Side-chain substitutions in a minibinder against a DUF2187 domain-containing protein

The target, a DUF2187 domain-containing protein from Erysipelotrichaceae, had the sequence: MAKQFNVGDTVYFISSSVFVRKATVIRAASGFVTIKFDTNNGNDGPSGIRVRESKVYHTEKEANDVVQINKSRQQNSRKL

The starting design, a 78-residue minibinder, had the sequence: SNVTLEDLRRIFRMAAAAYRKGNGKRPARLSTFLFYLSEIDPDLAEKFLDVFVSSGGKYLNKPFSEASFERIARRVLN

Predicted structure:
């Protein structure tokens, strides 16, 4: 397959290992996606962030599952 | 990429210039700053976002001040 994401797709980006952020794909190329978190850029400049495809998920459930794994790892690291 | 503090300052100024609602204080939208930075260094842009959030930031589309930018940028590059 040439790509996993299309412009206009709703995706879920995990920031800081535990924060799921709903976003829209505005560009997808070369293993990266550019996502935006609002519905309107207006005239105040471009909006978004280019991130690796591995940082975004197609469903909230997938993203939440990853967050739970991350939280479990953080708890285990603190016990060591 | 060898992004320096002065490079981040230039990107912040570019984002601030694009923000038409700014006045005298020259704030920028975080999402505009991240858009420009991530074109150069997406990993550094994500780190900047992580430090912004850990510093109490919540909203990516609201303006943030030059003072907040300087504080976060220094932490990101340290």
């Amino acid at each position: 397959m040439a790509k996993q994401f299309n412009v206009g797709d709703t995706v879920y980006f995990i920031s800081s290992s535990v924060f799921v952020r709903k976003a829209t794909v505005i560009r997808a190329a070369s293993g990266f996606v550019t996502i935006k978190f609002d519905t309107n850029n207006g005239n105040d400049g471009p909006s978004g962030i280019r991130v690796r495809e591995s940082k975004v998920y197609h469903t909230e459930k997938e993203a939440n599952d990853v967050v739970q794994i991350n939280k479990s790892r953080q708890q285990n690291s603190r016990k060591l | 990429s060898n992004v320096t503090l002065e490079d981040l300052r230039r990107i912040f100024r570019m984002a601030a210039a694009a923000y038409r609602k700014g006045n005298g204080k020259r704030p920028a939208r975080l999402s505009t700053f991240l858009f420009y930075l991530s074109e150069i260094d997406p990993d550094l842009a994500e780190k900047f976002l992580d430090v912004f959030v850990s510093s109490g930031g919540k909203y990516l589309n609201k303006p943030f001040s030059e003072a907040s930018f300087e504080r976060i940028a220094r932490r990101v590059l340290n």

The site on the target comprised strand residues, including Phe13, Phe19, Arg27 and Ile49, loops around Ser16 and from Gly42 to Gly48, and the helical Lys55. The binder approached it mainly through its second and third helices. All structures and binding effects were predicted by computation, and none was measured. Substitutions always refer to the binder, and each trial was compared with the current lead, initially the starting design.

Trial 1 introduced p.Val53Glu in the third helix, where valine rested against target Phe19. Predicted affinity increased, and the variant became the current lead. Glutamate kept that contact while hydrogen bonding to target Ser15 and Ser16 and forming a salt bridge with target Arg21. Binder Lys58 and Leu60 also engaged that arginine. The longer, acidic side chain probably satisfied polar neighbors that valine could not.

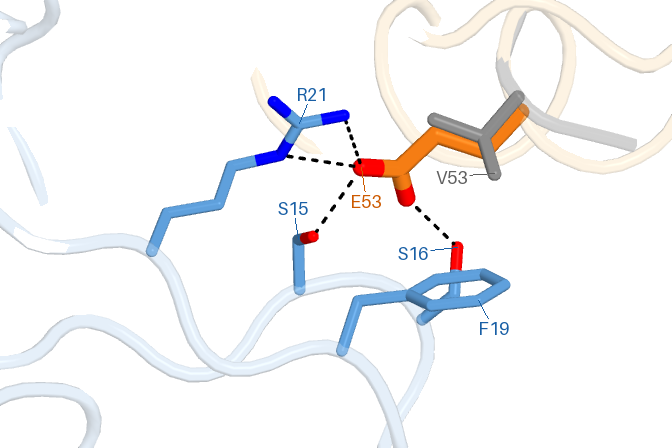
The p.Val53Glu substitution beside target Ser15, Ser16, Phe19 and Arg21, with the old side chain gray, the new one orange and target residues blue. The close-ups each come from a single predicted structure, whose polar contacts are dashed; some don't hold up in repeat predictions, and the text doesn't count them.

Trial 2 combined p.Leu34Ile+p.Phe35Gln+p.Leu60Arg. In the second helix, Leu34 lay against target Ile49 and Phe35 covered target Thr34 and Pro46 to Gly48, while the loop residue Leu60 touched target Arg21 and Phe37. The variant ranked far lower, and no reliable complex was modelled. Lost hydrophobic packing or repulsion from target Arg21 might have contributed, but the substitutions could not be separated.

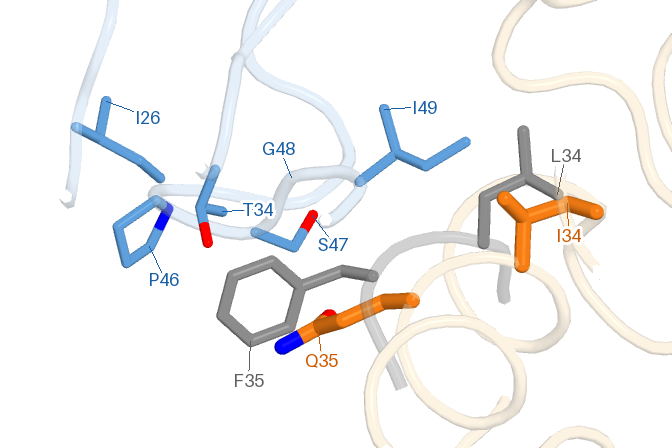
The p.Leu34Ile+p.Phe35Gln substitutions near target Thr34, Pro46, Gly48 and Ile49.

In trial 3, the changes were p.Glu46Tyr+p.Asp50Ser+p.Asn61Thr. Glu46 met target Phe13 and formed a salt bridge with target Lys55, Asp50 hydrogen bonded to target Ser16, and Asn61 to target Thr39 and Ser47. Predicted affinity was essentially unchanged, and the lead was retained. Tyrosine lay against target Phe13, Ser15 and Lys55 and bonded to the backbone of target Ile14 and Ser16. Binder Ser50 only grazed the target, and Thr61 touched target Asp38 without hydrogen bonding, so gains and losses may have cancelled.

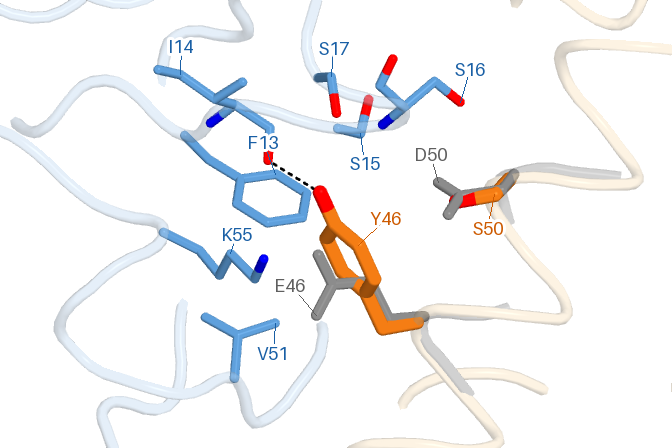
The p.Glu46Tyr+p.Asp50Ser substitutions with target Phe13, Ile14, Ser15, Ser16 and Lys55.

Trial 4 tested p.Glu53Ala, replacing the glutamate that engaged target Ser15, Ser16, Phe19 and Arg21. The substitution was computed to be unfavorable and was dropped. Alanine scarcely reached target Arg21, and binder Lys58 lost its backbone hydrogen bond to that residue. This isolated change supported the inference that the glutamate side chain held the local polar network together.

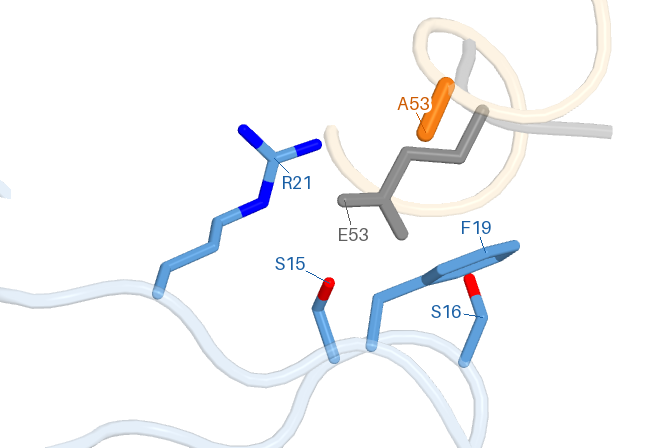
The p.Glu53Ala substitution facing target Ser15, Ser16, Phe19 and Arg21.

Trial 5 examined p.Ala18Leu+p.Glu39Gln+p.Leu60Val. Ala18, in the first helix, brushed target Asp44 and Gly45, Glu39 formed a salt bridge with target Arg27, and Leu60 contacted target Arg21 and Phe37. The variant ranked level with the current lead and did not replace it. The new leucine reached target Gly45, glutamine gave up the salt bridge, and valine kept only target Phe37. Either that bridge contributed little or the added packing offset its loss.

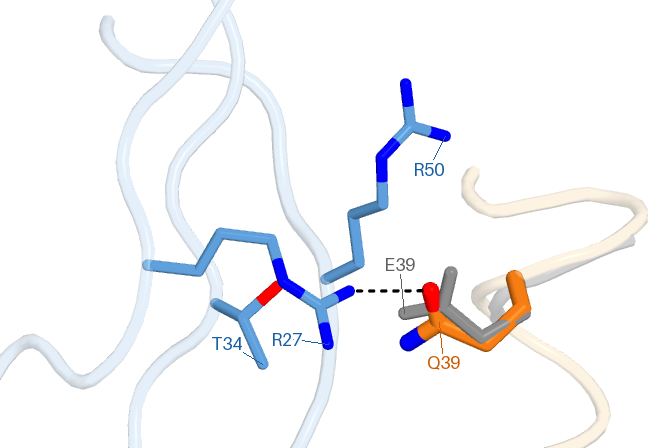
The p.Glu39Gln substitution near target Arg27, Thr34 and Arg50.

The substitutions in trial 6 were p.Phe35His+p.Glu53Thr+p.Lys58Arg. Phe35 covered target Thr34 and Pro46 to Gly48, Glu53 bonded to target Ser15, Ser16 and Arg21, and the Lys58 backbone also bonded to that arginine. Predicted affinity decreased. Histidine hydrogen bonded to the target loop, but binder Ser31 lost its hold on target Ser47 and Gly48. Threonine offered target Arg21 a hydrogen bond in place of a salt bridge, while binder Arg58 kept the backbone bond. Disruption at either position 35 or 53 could have explained the decline.

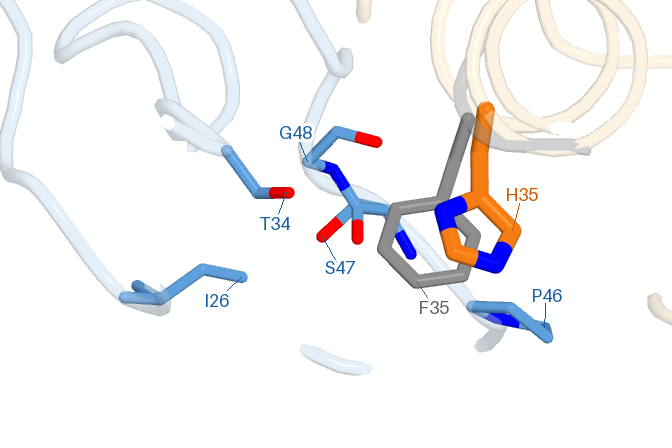
The p.Phe35His substitution beside target Thr34, Pro46, Ser47 and Gly48.

Trial 7 brought together p.Arg20Lys+p.Glu53Ala+p.Lys58Ser. The backbones of the loop residues Arg20 and Lys58 bonded to target Asp44 and Arg21, respectively, and Glu53 joined target Ser15, Ser16 and Arg21. This design ranked lower. Binder Lys20 preserved its backbone bond, but Ala53 made only glancing contacts and Ser58 no lasting ones. Because p.Glu53Ala was unfavorable alone, it may have been sufficient explanation.

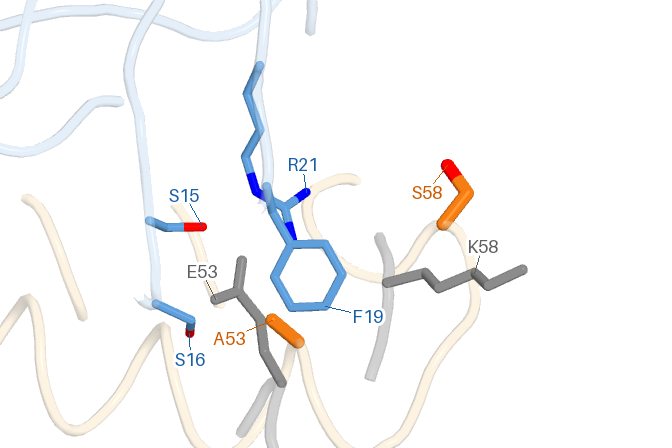
The p.Glu53Ala+p.Lys58Ser substitutions with target Ser15, Ser16, Phe19 and Arg21.

Trial 8 made the substitution p.Phe35Leu, where the ring lay over target Thr34 and Pro46 to Gly48. It was computed to be neutral and was not adopted. Leucine still covered target Pro46 to Gly48 and kept the backbone hydrogen bond with Gly48, although the Thr34 contact and some hydrogen bonds elsewhere disappeared. A bulky hydrophobic side chain apparently sufficed without being aromatic.

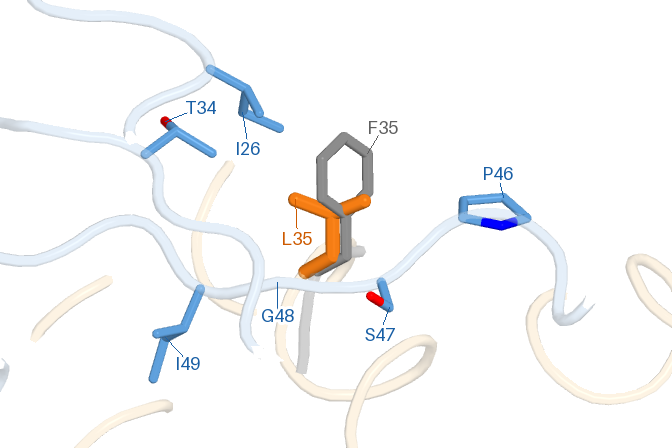
The p.Phe35Leu substitution near target Thr34, Pro46, Ser47 and Gly48.

For trial 9, the binder carried p.Ala18Pro+p.Arg20Met+p.Arg29Leu. Ala18 skimmed target Asp44 and Gly45, and both arginines hydrogen bonded with Asp44, Arg20 through its own backbone. The combination was computed to be unfavorable. Neither proline nor methionine held a persistent contact, and leucine merely grazed target Asn43. Removing positive charge beside an acidic loop was a plausible cause, as was distortion of the first helix by proline.

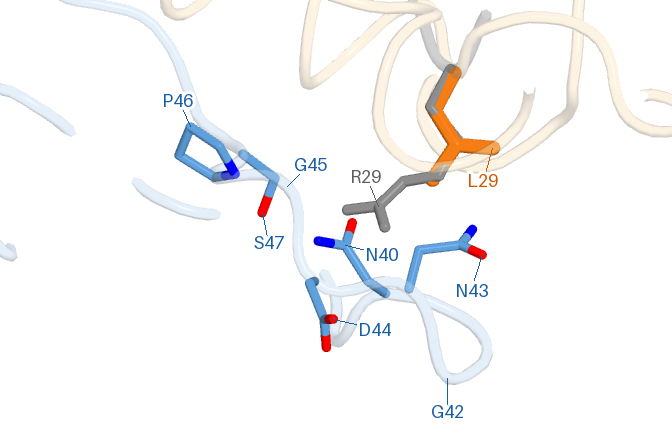
The p.Arg29Leu substitution beside target Asn43, Asp44 and Gly45.

Trial 10 assessed p.Phe35Arg+p.Ser38Val+p.Lys58Ser. Phe35 sat on the target loop around Pro46, Ser38 nestled against target Ile49 and Arg50 and hydrogen bonded with the latter, and the Lys58 backbone bonded to target Arg21. Predicted affinity decreased sharply, and no dependable binding mode emerged. Placing a charge at position 35 and removing the hydroxyl at position 38 were both possible causes.

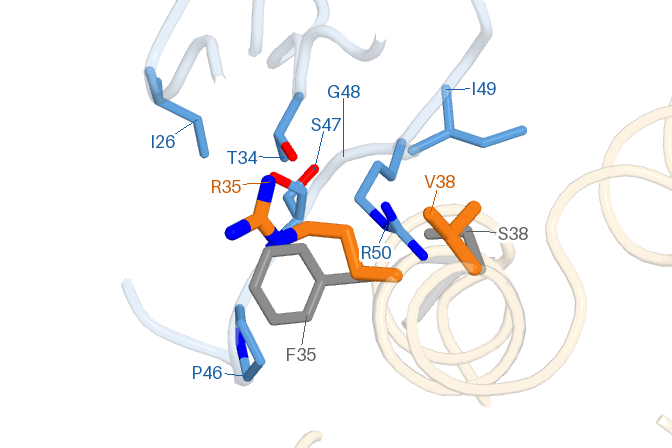
The p.Phe35Arg+p.Ser38Val substitutions, overlaid on the earlier design's pose, near target Pro46, Gly48, Ile49 and Arg50.

Trial 11 involved p.Tyr19Arg+p.Glu46Tyr+p.Asp50Asn. Tyr19, in the first helix, leaned on target Asp44, Glu46 contacted target Phe13 and Lys55, and Asp50 hydrogen bonded to target Ser16. The variant ranked higher and became the current lead. Binder Arg19 formed a salt bridge with target Asp44, as did the unchanged Arg26. Tyrosine spread over target Phe13, Ser15 and Lys55 and bonded to the Ile14 backbone. Asparagine kept the hydrogen bonding to target Ser16 that serine had lost in trial 3. Better charge pairing and broader packing probably helped, although no substitution was tested alone.

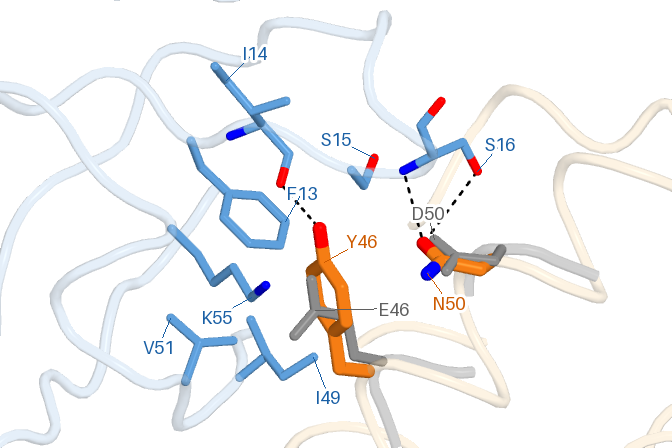
The p.Glu46Tyr+p.Asp50Asn substitutions with target Phe13, Ile14, Ser15, Ser16 and Lys55.

In trial 12, p.Ala18Arg+p.Arg19Phe+p.Glu39Lys was applied to that lead. Ala18 lightly touched target Asn43 to Gly45, while Arg19 and Glu39 formed salt bridges with target Asp44 and Arg27, respectively. The result was computed to be strongly unfavorable. The binder shifted on the target, none of the new residues made a stable contact, and binder Arg26 lost its salt bridge. Erasing one charge pair while making another repulsive may have dislodged the original arrangement.

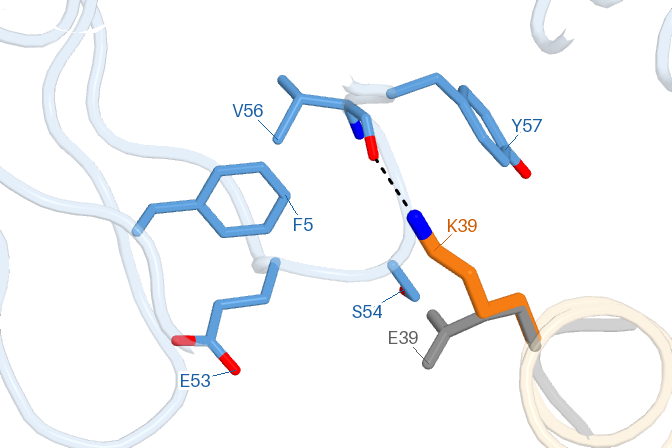
The p.Glu39Lys substitution, with the old binder overlaid on the new pose, and target Phe5, Glu53, Ser54, Val56 and Tyr57.

Trial 13 comprised p.Ser38Met+p.Tyr46Glu+p.Glu53Ser. Ser38 abutted target Ile49 and Arg50, Tyr46 covered target Phe13, Ser15 and Lys55, and Glu53 bonded to target Ser15, Ser16 and Arg21. The design ranked much lower, with no credible placement on the target. Since earlier leads had accommodated Glu46, crowding by methionine and loss of the charge at position 53 were likelier explanations.

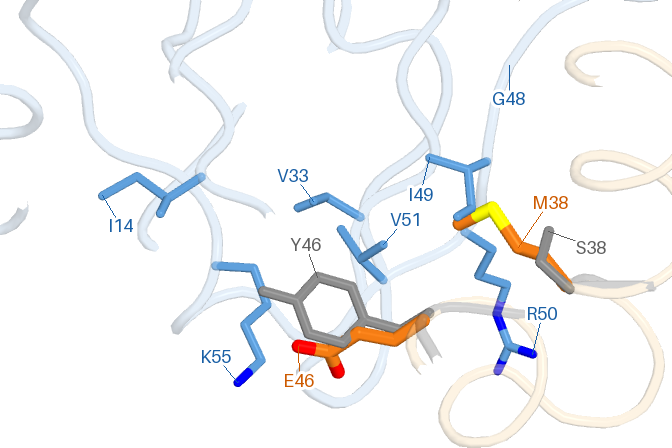
The p.Ser38Met+p.Tyr46Glu substitutions, overlaid on the earlier design's pose, near target Ile14, Ile49, Arg50 and Lys55.

Trial 14 introduced p.Arg29Lys in a loop, where arginine rested on target Asp44. Predicted affinity held steady, and the lead stayed in place. Lysine made the same contact, suggesting that either long, basic side chain suited this acidic neighbor.

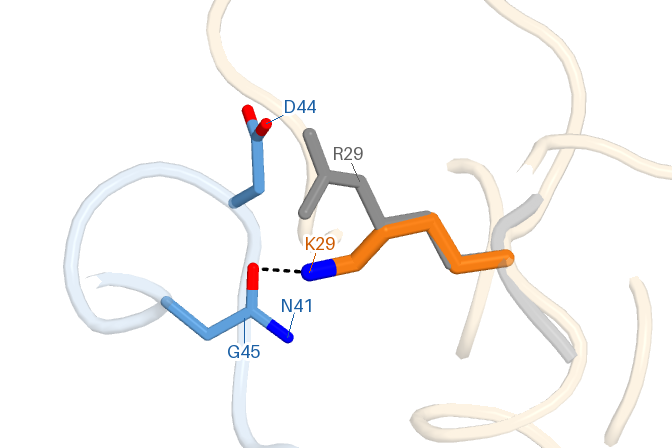
The p.Arg29Lys substitution near target Asn41, Asp44 and Gly45.

Trial 15 tested p.Ala45Phe in the third helix, where the alanine methyl group met target Ile49. A large decrease in predicted affinity followed, and the complex could not be modelled with confidence. The ring was probably too large for the space, preventing the helix from settling against the target.

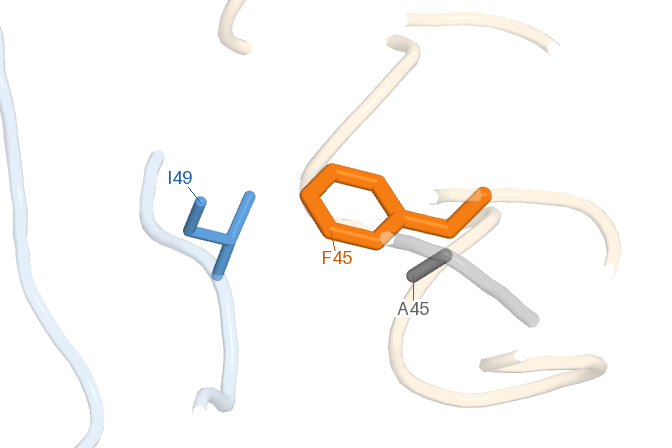
The p.Ala45Phe substitution facing target Ile49.

Trial 16 examined p.Leu60Ile, where leucine lay against target Arg21 and Phe37. The two designs ranked about equally, so leucine was kept. Isoleucine reproduced both contacts, implying that this loop position tolerated a change in branching.

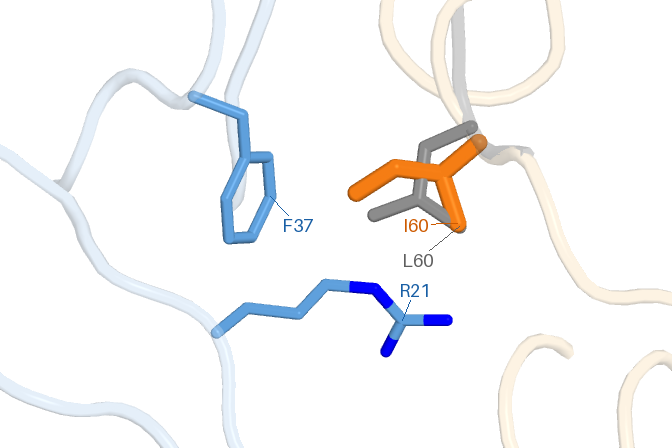
The p.Leu60Ile substitution beside target Arg21 and Phe37.

The best design overall was that of trial 11, which carried p.Tyr19Arg+p.Glu46Tyr+p.Asp50Asn+p.Val53Glu, ranked higher than the starting design and had a confidently predicted interface. Its sequence was: SNVTLEDLRRIFRMAAAARRKGNGKRPARLSTFLFYLSEIDPDLAYKFLNVFESSGGKYLNKPFSEASFERIARRVLN

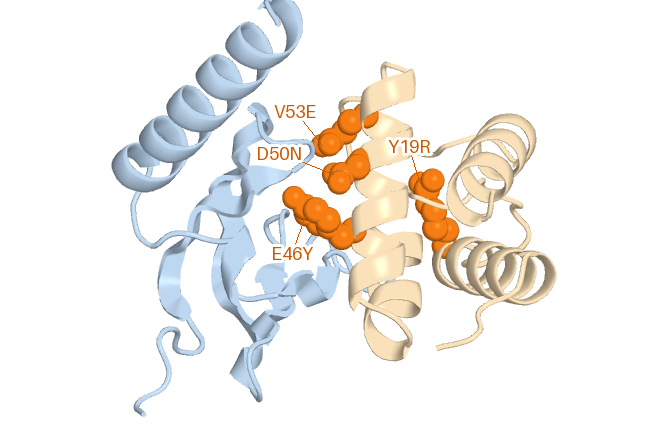
The whole final complex, with the target pale blue, the binder pale orange and side chains differing from the start as orange spheres.

Taken together, the predictions favored a binder that matched the target's charges around a closely fitted center. The clearest preference was for glutamate at binder position 53, facing target Ser15, Ser16 and Arg21. Basic residues at binder positions 19, 26 and 29 appeared to suit target Asp44, and tyrosine at 46 with asparagine at 50 appeared to suit the target surface from Phe13 to Ser16, although that evidence came largely from combined changes. Binder position 35 accepted phenylalanine or leucine over target Pro46 to Gly48, and position 60 accepted leucine or isoleucine against target Phe37.

The predictions also favored small residues beside target Ile49, namely alanine at binder position 45 and, less certainly, serine at 38. They argued most directly against bulk at 45 and truncation at 53. On the weaker evidence of combined substitutions, they also discouraged polar or charged residues at 35, a positive charge at 39 opposite target Arg27, and the removal of basic side chains around target Asp44.